The target is a FlgN family protein from Marinitoga.

Target sequence: MPDINIKQIIHEELNILVDLFYFMEKLKNGILNNEDVKSLNYHLSKISEKSLELSKLEKQRIRIFEETSKMYNLKNTLNAFIDFFSKTDREVSDELKKMSEILLDISSTNETLKELLKTKLEYNDILIKLYKEPNNIPVYNKNGGYKNLIPNSGANWQG

Starting binder: DDDDDDDDDDEDESEEEREERINAIFKRFGGSPSELIFNFLAEWYSELLKLARSGGDVDEEDYEELEESYEEAARRERAFREAVEDDDD

A model of the two together, with the target as the first chain:
């Protein structure tokens, strides 16, 4: 019989994952709405805070799952625990299924975030080139001596 | 007209395929969803720092705050991994 302690841990872990997903959606919407970097950092900091809370609960769950796996000869996989608890505590099994669903949503939103951030970086790079290369940063650097030794103009320039 | 909307060659993921992806994600992180999120955080902060360095709308104070946020996130991930290793004996 699974312990009531594991039921509380899974329930709390699921709630934090839902909060994490919410803040990831806020980050996504922030990028789509062209929020500045300070606003995007605020959303990231919230995700970081929730990730730390999650990691503390996960330490407890990981230990309990490891003990349960050894005791009942289970594979240490989410499906094995869903199946085990479906026979011993249906509520825990149902919450583990919900946890698997939210992990999919988190993974999918991360893939979207990667593409959005790449697009924003490309756009920002275009703006930087337009703003910072108005004329002359390469020209200033040319005086130093990085150069180019002059191509052999007598040898290869024919026209 | 609704018959045209019933096209079944939709590329949408089945529930079984969705569960297999979840199990792969869960297994990859050793049963620790927070490691998945820490990896995402590291990647997201890295890209945001690139934005800040390229001279987007970020002043020096916001850049320093972003660096501190990144270092704090990295410290939290490392402390988590070290605490797990301390119970090895």
């Amino acid at each position: 019989m699974p312990d009531i302690n594991i039921k509380q841990i899974i329930h709390e872990e699921l709630n934090i994952l839902v909060d994490l997903f919410y803040f990831m959606e806020k980050l996504k919407n922030g990028i789509l709405n062209n929020e500045d970097v300070k606003s995007l950092n605020y959303h990231l900091s919230k995700i970081s805070e929730k990730s730390l809370e999650l990691s503390k609960l996960e330490k407890q769950r990981i230990r309990i799952f490891e003990e349960t796996s050894k005791m009942y000869n289970l594979k240490n996989t989410l499906n094995a625990f869903i199946d085990f608890f479906s026979k011993t505590d249906r509520e825990v099994s149902d919450e583990l299924k919900k946890m698997s669903e939210i992990l999919l949503d988190i993974s999918s939103t991360n893939e979207t975030l990667k593409e959005l951030l790449k697009t924003k970086l490309e756009y920002n790079d275009i703006l930087i080139k337009l703003y910072k290369e108005p004329n002359n940063i390469p020209v200033y650097n040319k005086n130093g001596g990085y150069k180019n030794l002059i191509p052999n103009s007598g040898a290869n320039w024919q026209g | 007209d609704d018959d045209d909307d019933d096209d079944d060659d939709d590329e949408d993921e089945s529930e079984e395929e969705r569960e297999e992806r979840i199990n792969a994600i869960f297994k990859r992180f050793g049963g620790s969803p927070s490691e998945l999120i820490f990896n995402f955080l590291a990647e997201w902060y890295s890209e945001l720092l690139k934005l800040a360095r390229s001279g987007g709308d970020v002043d020096e104070e916001d850049y320093e705050e972003l660096e501190e946020s990144y270092e704090e996130a990295a410290r939290r991930e490392r402390a988590f991994r070290e605490a797990v290793e301390d119970d090895d004996d």

All structures and binding outcomes here are computer predictions, not measurements.

## Variant 1

Binder S34, in helix 2, touches the target's L54 and S55 and hydrogen-bonds to E58 through backbone and side chain. Would binding be better or worse after S34->A?

Result: Far better, by prediction. This becomes the template, the design later swaps build on. Alanine keeps the packing and backbone bond, so the hydroxyl seems dispensable. A methyl group probably suits both the helix and the neighbouring leucine.

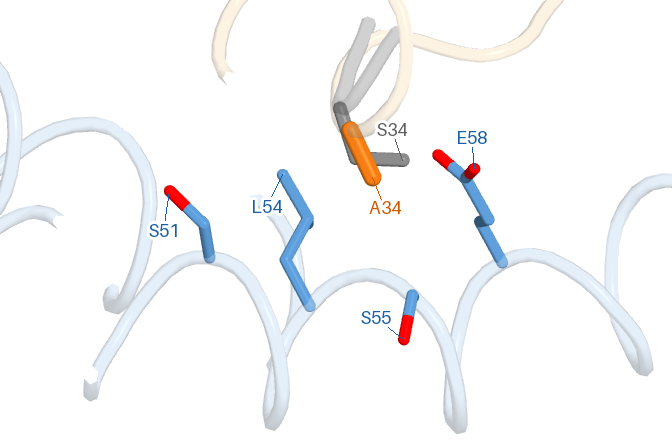
S34->A beside target L54, S55 and E58, with the old side chain gray, the new one orange and target residues blue. Only one of the repeated predictions is pictured each time, with dashes for its possible hydrogen bonds; only those that persist from model to model count as bonds in the text.

## Variant 2

Further along helix 2, L51 lies against the target's K120 and L121. How does L51->T alter recognition?

Result: Predicted recognition worsens sharply, and the template stays. The model cannot place the binder reliably. A polar hydroxyl probably suits this greasy patch poorly.

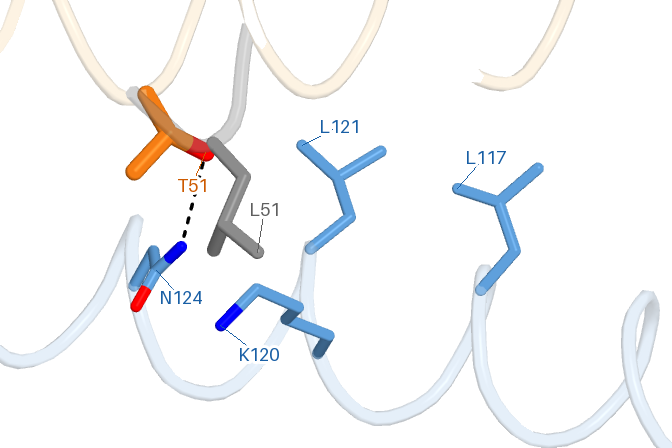
L51->T with target L117, K120, L121 and N124.

## Variant 3

R18 in helix 1 grazes the target's E101 and L104, while K50 meets its L121. Do R18->S and K50->D weaken or strengthen binding?

Result: They weaken predicted binding and are dropped. S18 touches L104 and D50 still meets L121, but binder R21 and I37 lose contacts. Trading two positive charges away may hurt an already acidic binder.

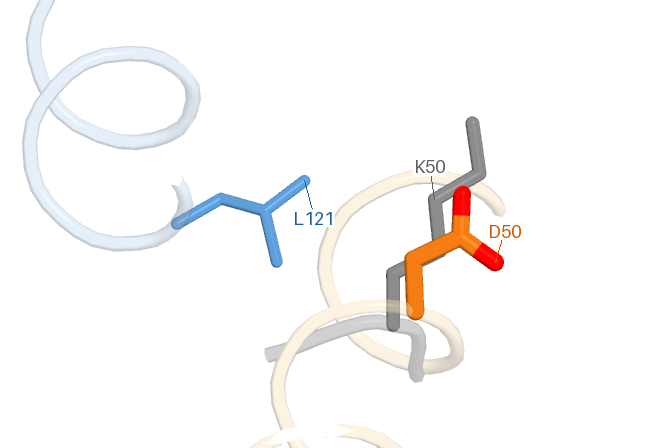
K50->D beside target L121.

## Variant 4

I37 in helix 2 rests on the target's L20 and I106. R76 in helix 3 hydrogen-bonds to its S48 and touches E49 and L52. Do I37->K and R76->I compromise binding?

Result: Yes, predicted binding is badly compromised, with no dependable docking, so the template stands. Burying lysine among nonpolar residues is a plausible cause, though the swaps are not separated.

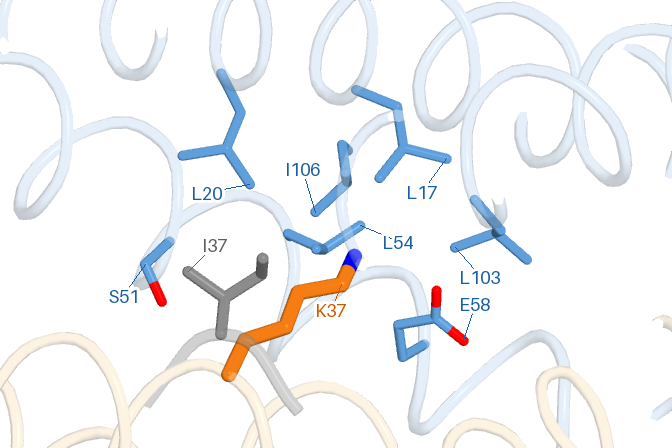
I37->K amid target L17, L20, L103 and I106.

## Variant 5

Loop residue G31 bonds through its backbone to the target's R61. A73 brushes target S48, where R76 also bonds. What do G31->I, A73->G and R76->L do to the interaction?

Result: They loosen the modelled interaction greatly and are discarded. I31 keeps its bond and adds target F65 and T77, but G73 loses contact and L76 only skims L52. Taking glycine from a loop and putting it into a helix may strain the binder.

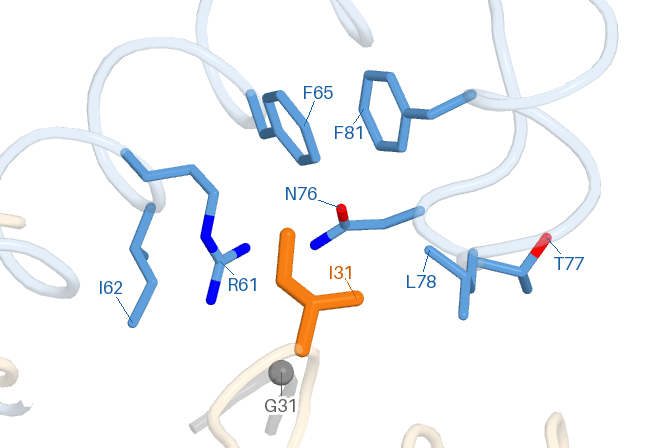
G31->I near target R61, F65 and T77.

## Variant 6

F40 covers the target's I106, S107 and N110, K50 touches L121, and F80 in helix 3 meets S55. Would binding be better or worse after F40->D, K50->E and F80->T?

Result: Worse, the prediction says, so the template remains. D40 bonds to target N110 and pairs with K114, E50 keeps L121, and T80 loses contact. The new polar links apparently cannot repay the lost aromatic packing.

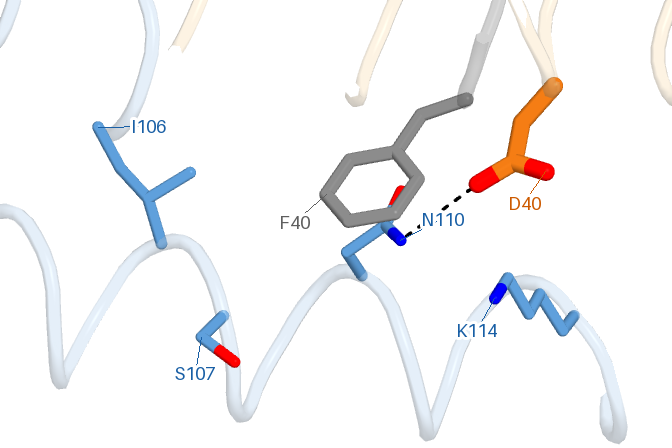
F40->D with target I106, S107, N110 and K114.

## Variant 7

F26 in helix 1 touches the target's L78. W44 in helix 2 reaches its M24, L27, L44, I47 and L113 and hydrogen-bonds to N110. How do F26->R and W44->L alter recognition?

Result: Predicted recognition improves, and both swaps enter the template. The binder shifts. R26 spans target L78, N79 and I82 and bonds to S100, while the new leucine keeps target L44, N110 and L113. Arginine's reach or leucine's smaller bulk may let the helices settle better.

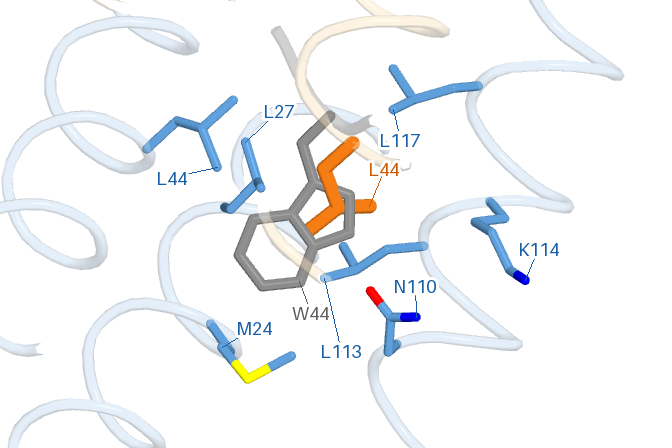
W44->L among target M24, L27, L44, N110 and L113.

## Variant 8

Binder I37 now contacts the target's L20 and S51. Does I37->V weaken or strengthen binding?

Result: Neither; predicted binding is steady, and the template keeps isoleucine. Valine loses S51 but holds L20, suggesting that nonpolar character matters more than one carbon.

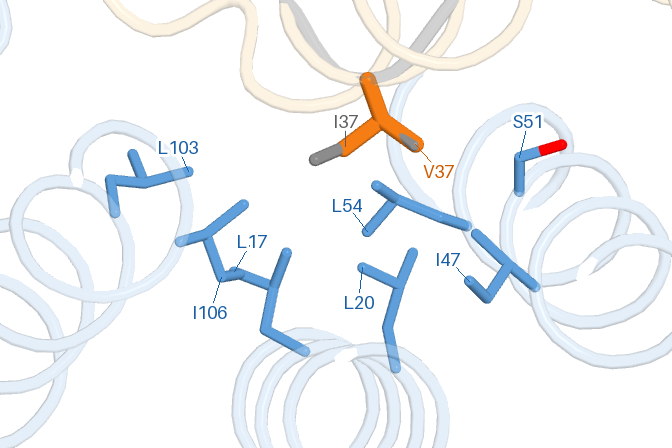
I37->V near target L20, S51 and I106.

## Variant 9

L66 in helix 3 touches the target's N41, while loop residue D6 and helical R75 have no lasting target contact. Do D6->G, L66->F and R75->A compromise binding?

Result: Yes, severely in the model, and none is kept. F66 retains N41 and adds target V37, while G6 and A75 stay clear. These contacts do not explain the decline.

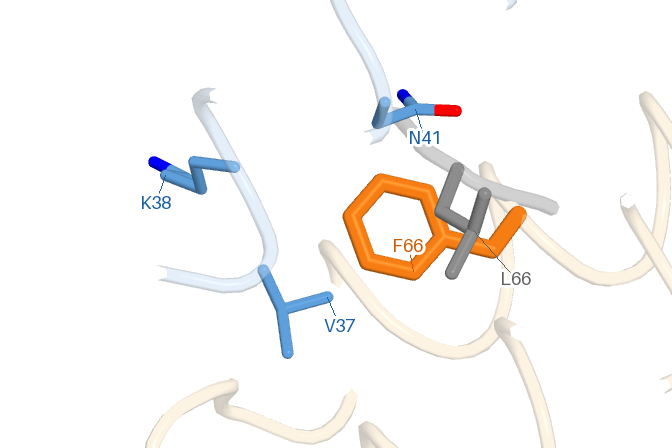
L66->F beside target V37, K38 and N41.

## Variant 10

D7 and F29 sit in loops and K27 in helix 1, none steadily touching the target. What do D7->G, K27->E and F29->P do to the interaction?

Result: They tighten the predicted interaction, and all three join the template. E27 hydrogen-bonds to target N79, P29 grazes N76, and G7 makes no contact. Binder R26 gains backbone bonds with target L78 and N79. Proline may shape the turn for this pairing, but no swap is isolated.

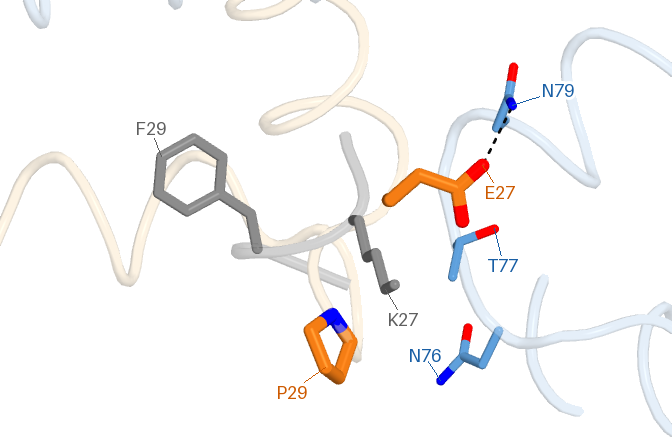
F29->P and K27->E near target N76, T77 and N79, with the old binder laid onto the new pose.

## Variant 11

E27 bonds to the target's N79, L51 meets K120 and L121, and E65 in helix 3 skims N41. Would binding be better or worse after E27->A, L51->V and E65->M?

Result: Neither, it should be similar, and the template is unchanged. A27 gives up its bond and M65 still skims N41. V51 keeps both partners and adds target L117. Valine is threonine's size, so polarity looks like the problem in variant 2.

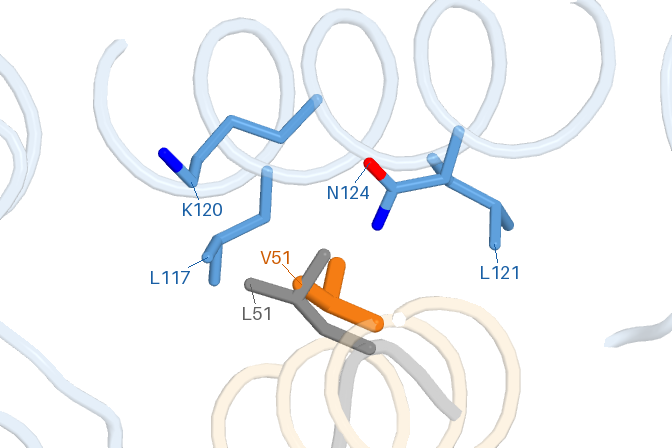
L51->V with target L117, K120 and L121.

## Variant 12

R26 touches the target's N79, I82 and K97 and bonds to S100. In helix 2, Y45 meets target L44, and L48 meets L40 and N41. How do R26->L, Y45->R and L48->V alter recognition?

Result: Modelled recognition worsens, so the template holds. L26 keeps the backbone bonds but loses I82, K97 and S100. R45 bonds to target S48, and V48 moves to target L44 and L117. Losing arginine's reach at 26 may contribute.

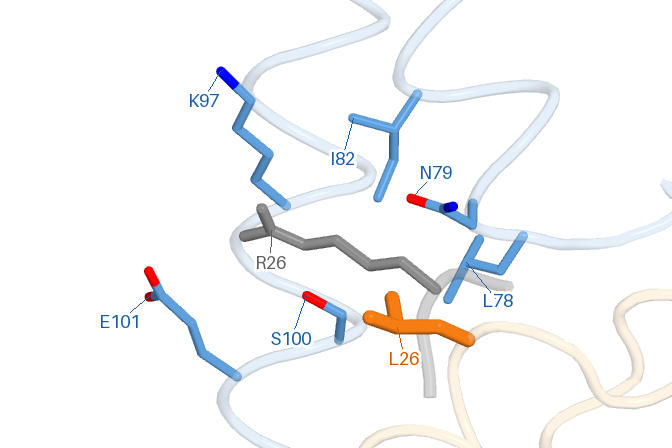
R26->L near target N79, I82, K97 and S100.

## Variant 13

R21 in helix 1 leans on the target's L104, Y45 on its L44, and L66 on its N41. Do R21->L, Y45->R and L66->R weaken or strengthen binding?

Result: They greatly weaken predicted binding and are set aside. L21 and R45 keep their partners, while R66 only brushes target V37, K38 and N41. Repulsion from K38 is possible, but the contacts leave the cause unclear.

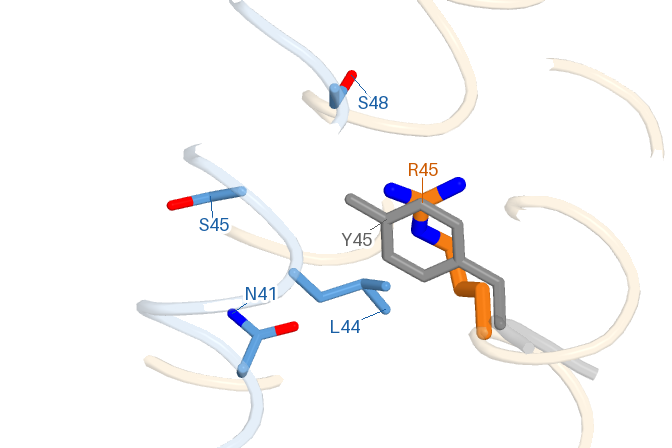
Y45->R with target N41, L44 and S48.

## Variant 14

E27 bonds to the target's N79, loop residue V58 touches V37, and R76 bonds to S48 and touches L52. Do E27->T, V58->Y and R76->S compromise binding?

Result: No, predicted binding is intact, though the template stays. T27 and S76 barely reach the target, and Y58 loses contact. R76's bonds thus seem optional, pointing to other causes in variants 4 and 5.

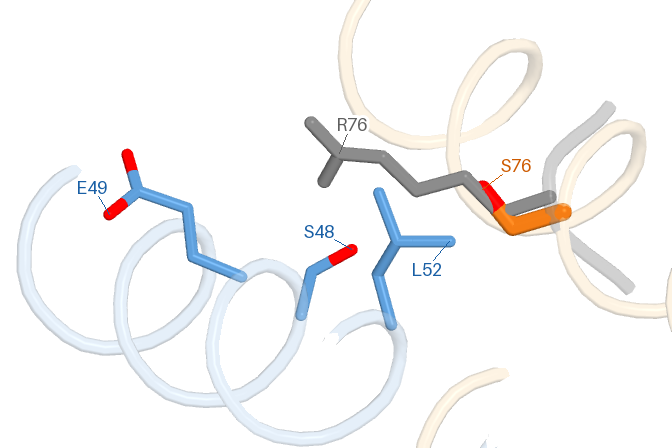
R76->S beside target S48, E49 and L52.

## Variant 15

P33, at the start of helix 2, nestles against the target's L17, E58, M99 and L103. What does P33->M do to the interaction?

Result: It loosens the predicted interaction, so proline stays. Methionine keeps the nonpolar partners and adds a backbone bond to E58, but binder S32 loses its E58 bond and A34 loses packing. Proline's rigid ring probably positions these neighbours.

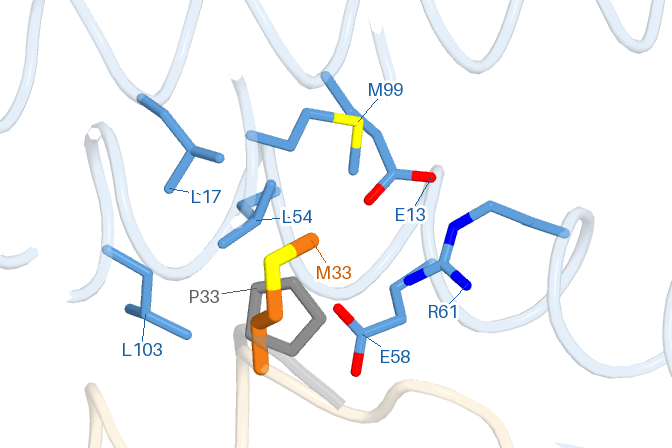
P33->M among target L17, E58, M99 and L103.

## Variant 16

P33 occupies that same pocket, and L66 touches the target's N41. Would binding be better or worse after P33->N and L66->F?

Result: Far worse in the model, and both are rejected. N33 bonds to target E13 and E58 but loses L17 and M99, while F66 again adds V37. A flexible polar residue may suit the pocket poorly, though F66 also appears in variant 9's decline.

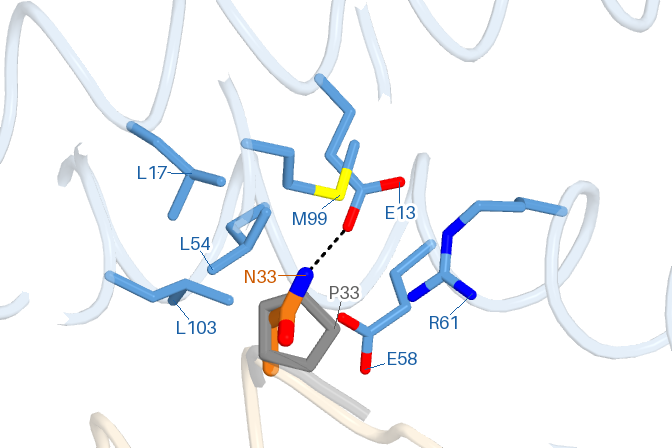
P33->N with target E13, L17, E58 and M99.

## Variant 17

F40 covers the target's I106, S107 and N110, and L48 meets its L40 and N41. How do F40->K and L48->K alter recognition?

Result: Predicted recognition worsens drastically, leaving the template in place. No trustworthy placement emerges, probably because two charges interrupt helix 2's nonpolar face.

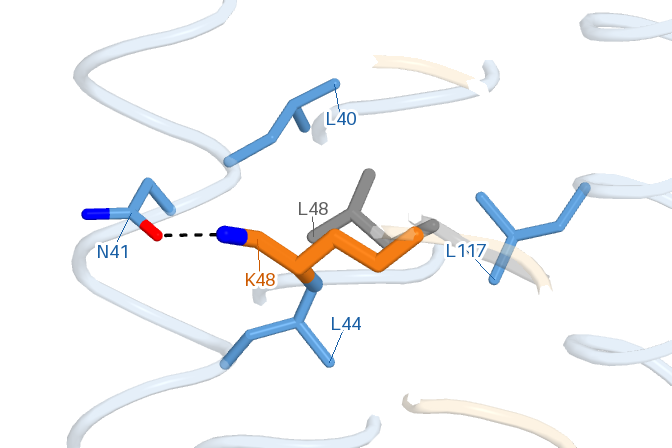
L48->K near target L40, N41, L44 and L117.

## What this target wants

The best design is variant 10, which carries D7->G, F26->R, K27->E, F29->P, S34->A and W44->L and is predicted to bind far better than the start.

Final binder: DDDDDDGDDDEDESEEEREERINAIRERPGGSPAELIFNFLAELYSELLKLARSGGDVDEEDYEELEESYEEAARRERAFREAVEDDDD

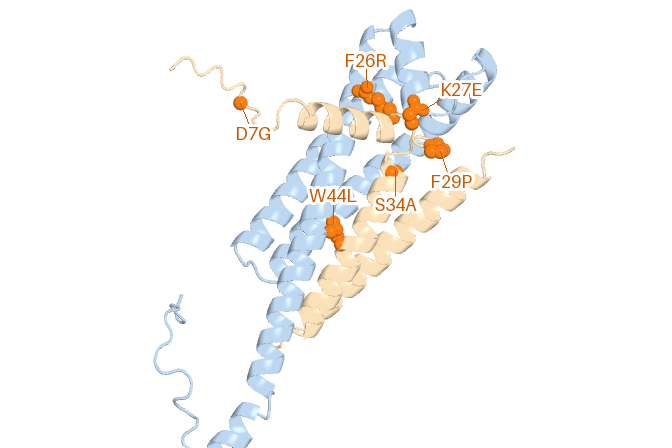
The final complex, target pale blue and binder pale orange, with side chains that differ from the start as orange spheres.

The predictions favor a nonpolar face on binder helix 2: rigid proline at 33, small alanine at 34, isoleucine or valine at 37, phenylalanine at 40, leucine at 44 and 48, and leucine or valine at 51. They also favor R26 reaching target S100, with its backbone paired to L78 and N79. Evidence for 26, 40, 44, 48 and valine at 51 comes only from combined swaps.

Binder positions 27, 58, 65 and 76 appear more forgiving. The predictions argue against polar or charged groups on the nonpolar face and against replacing P33. Less certainly, they disfavor acids at 50, arginine at 45 and larger residues at 66.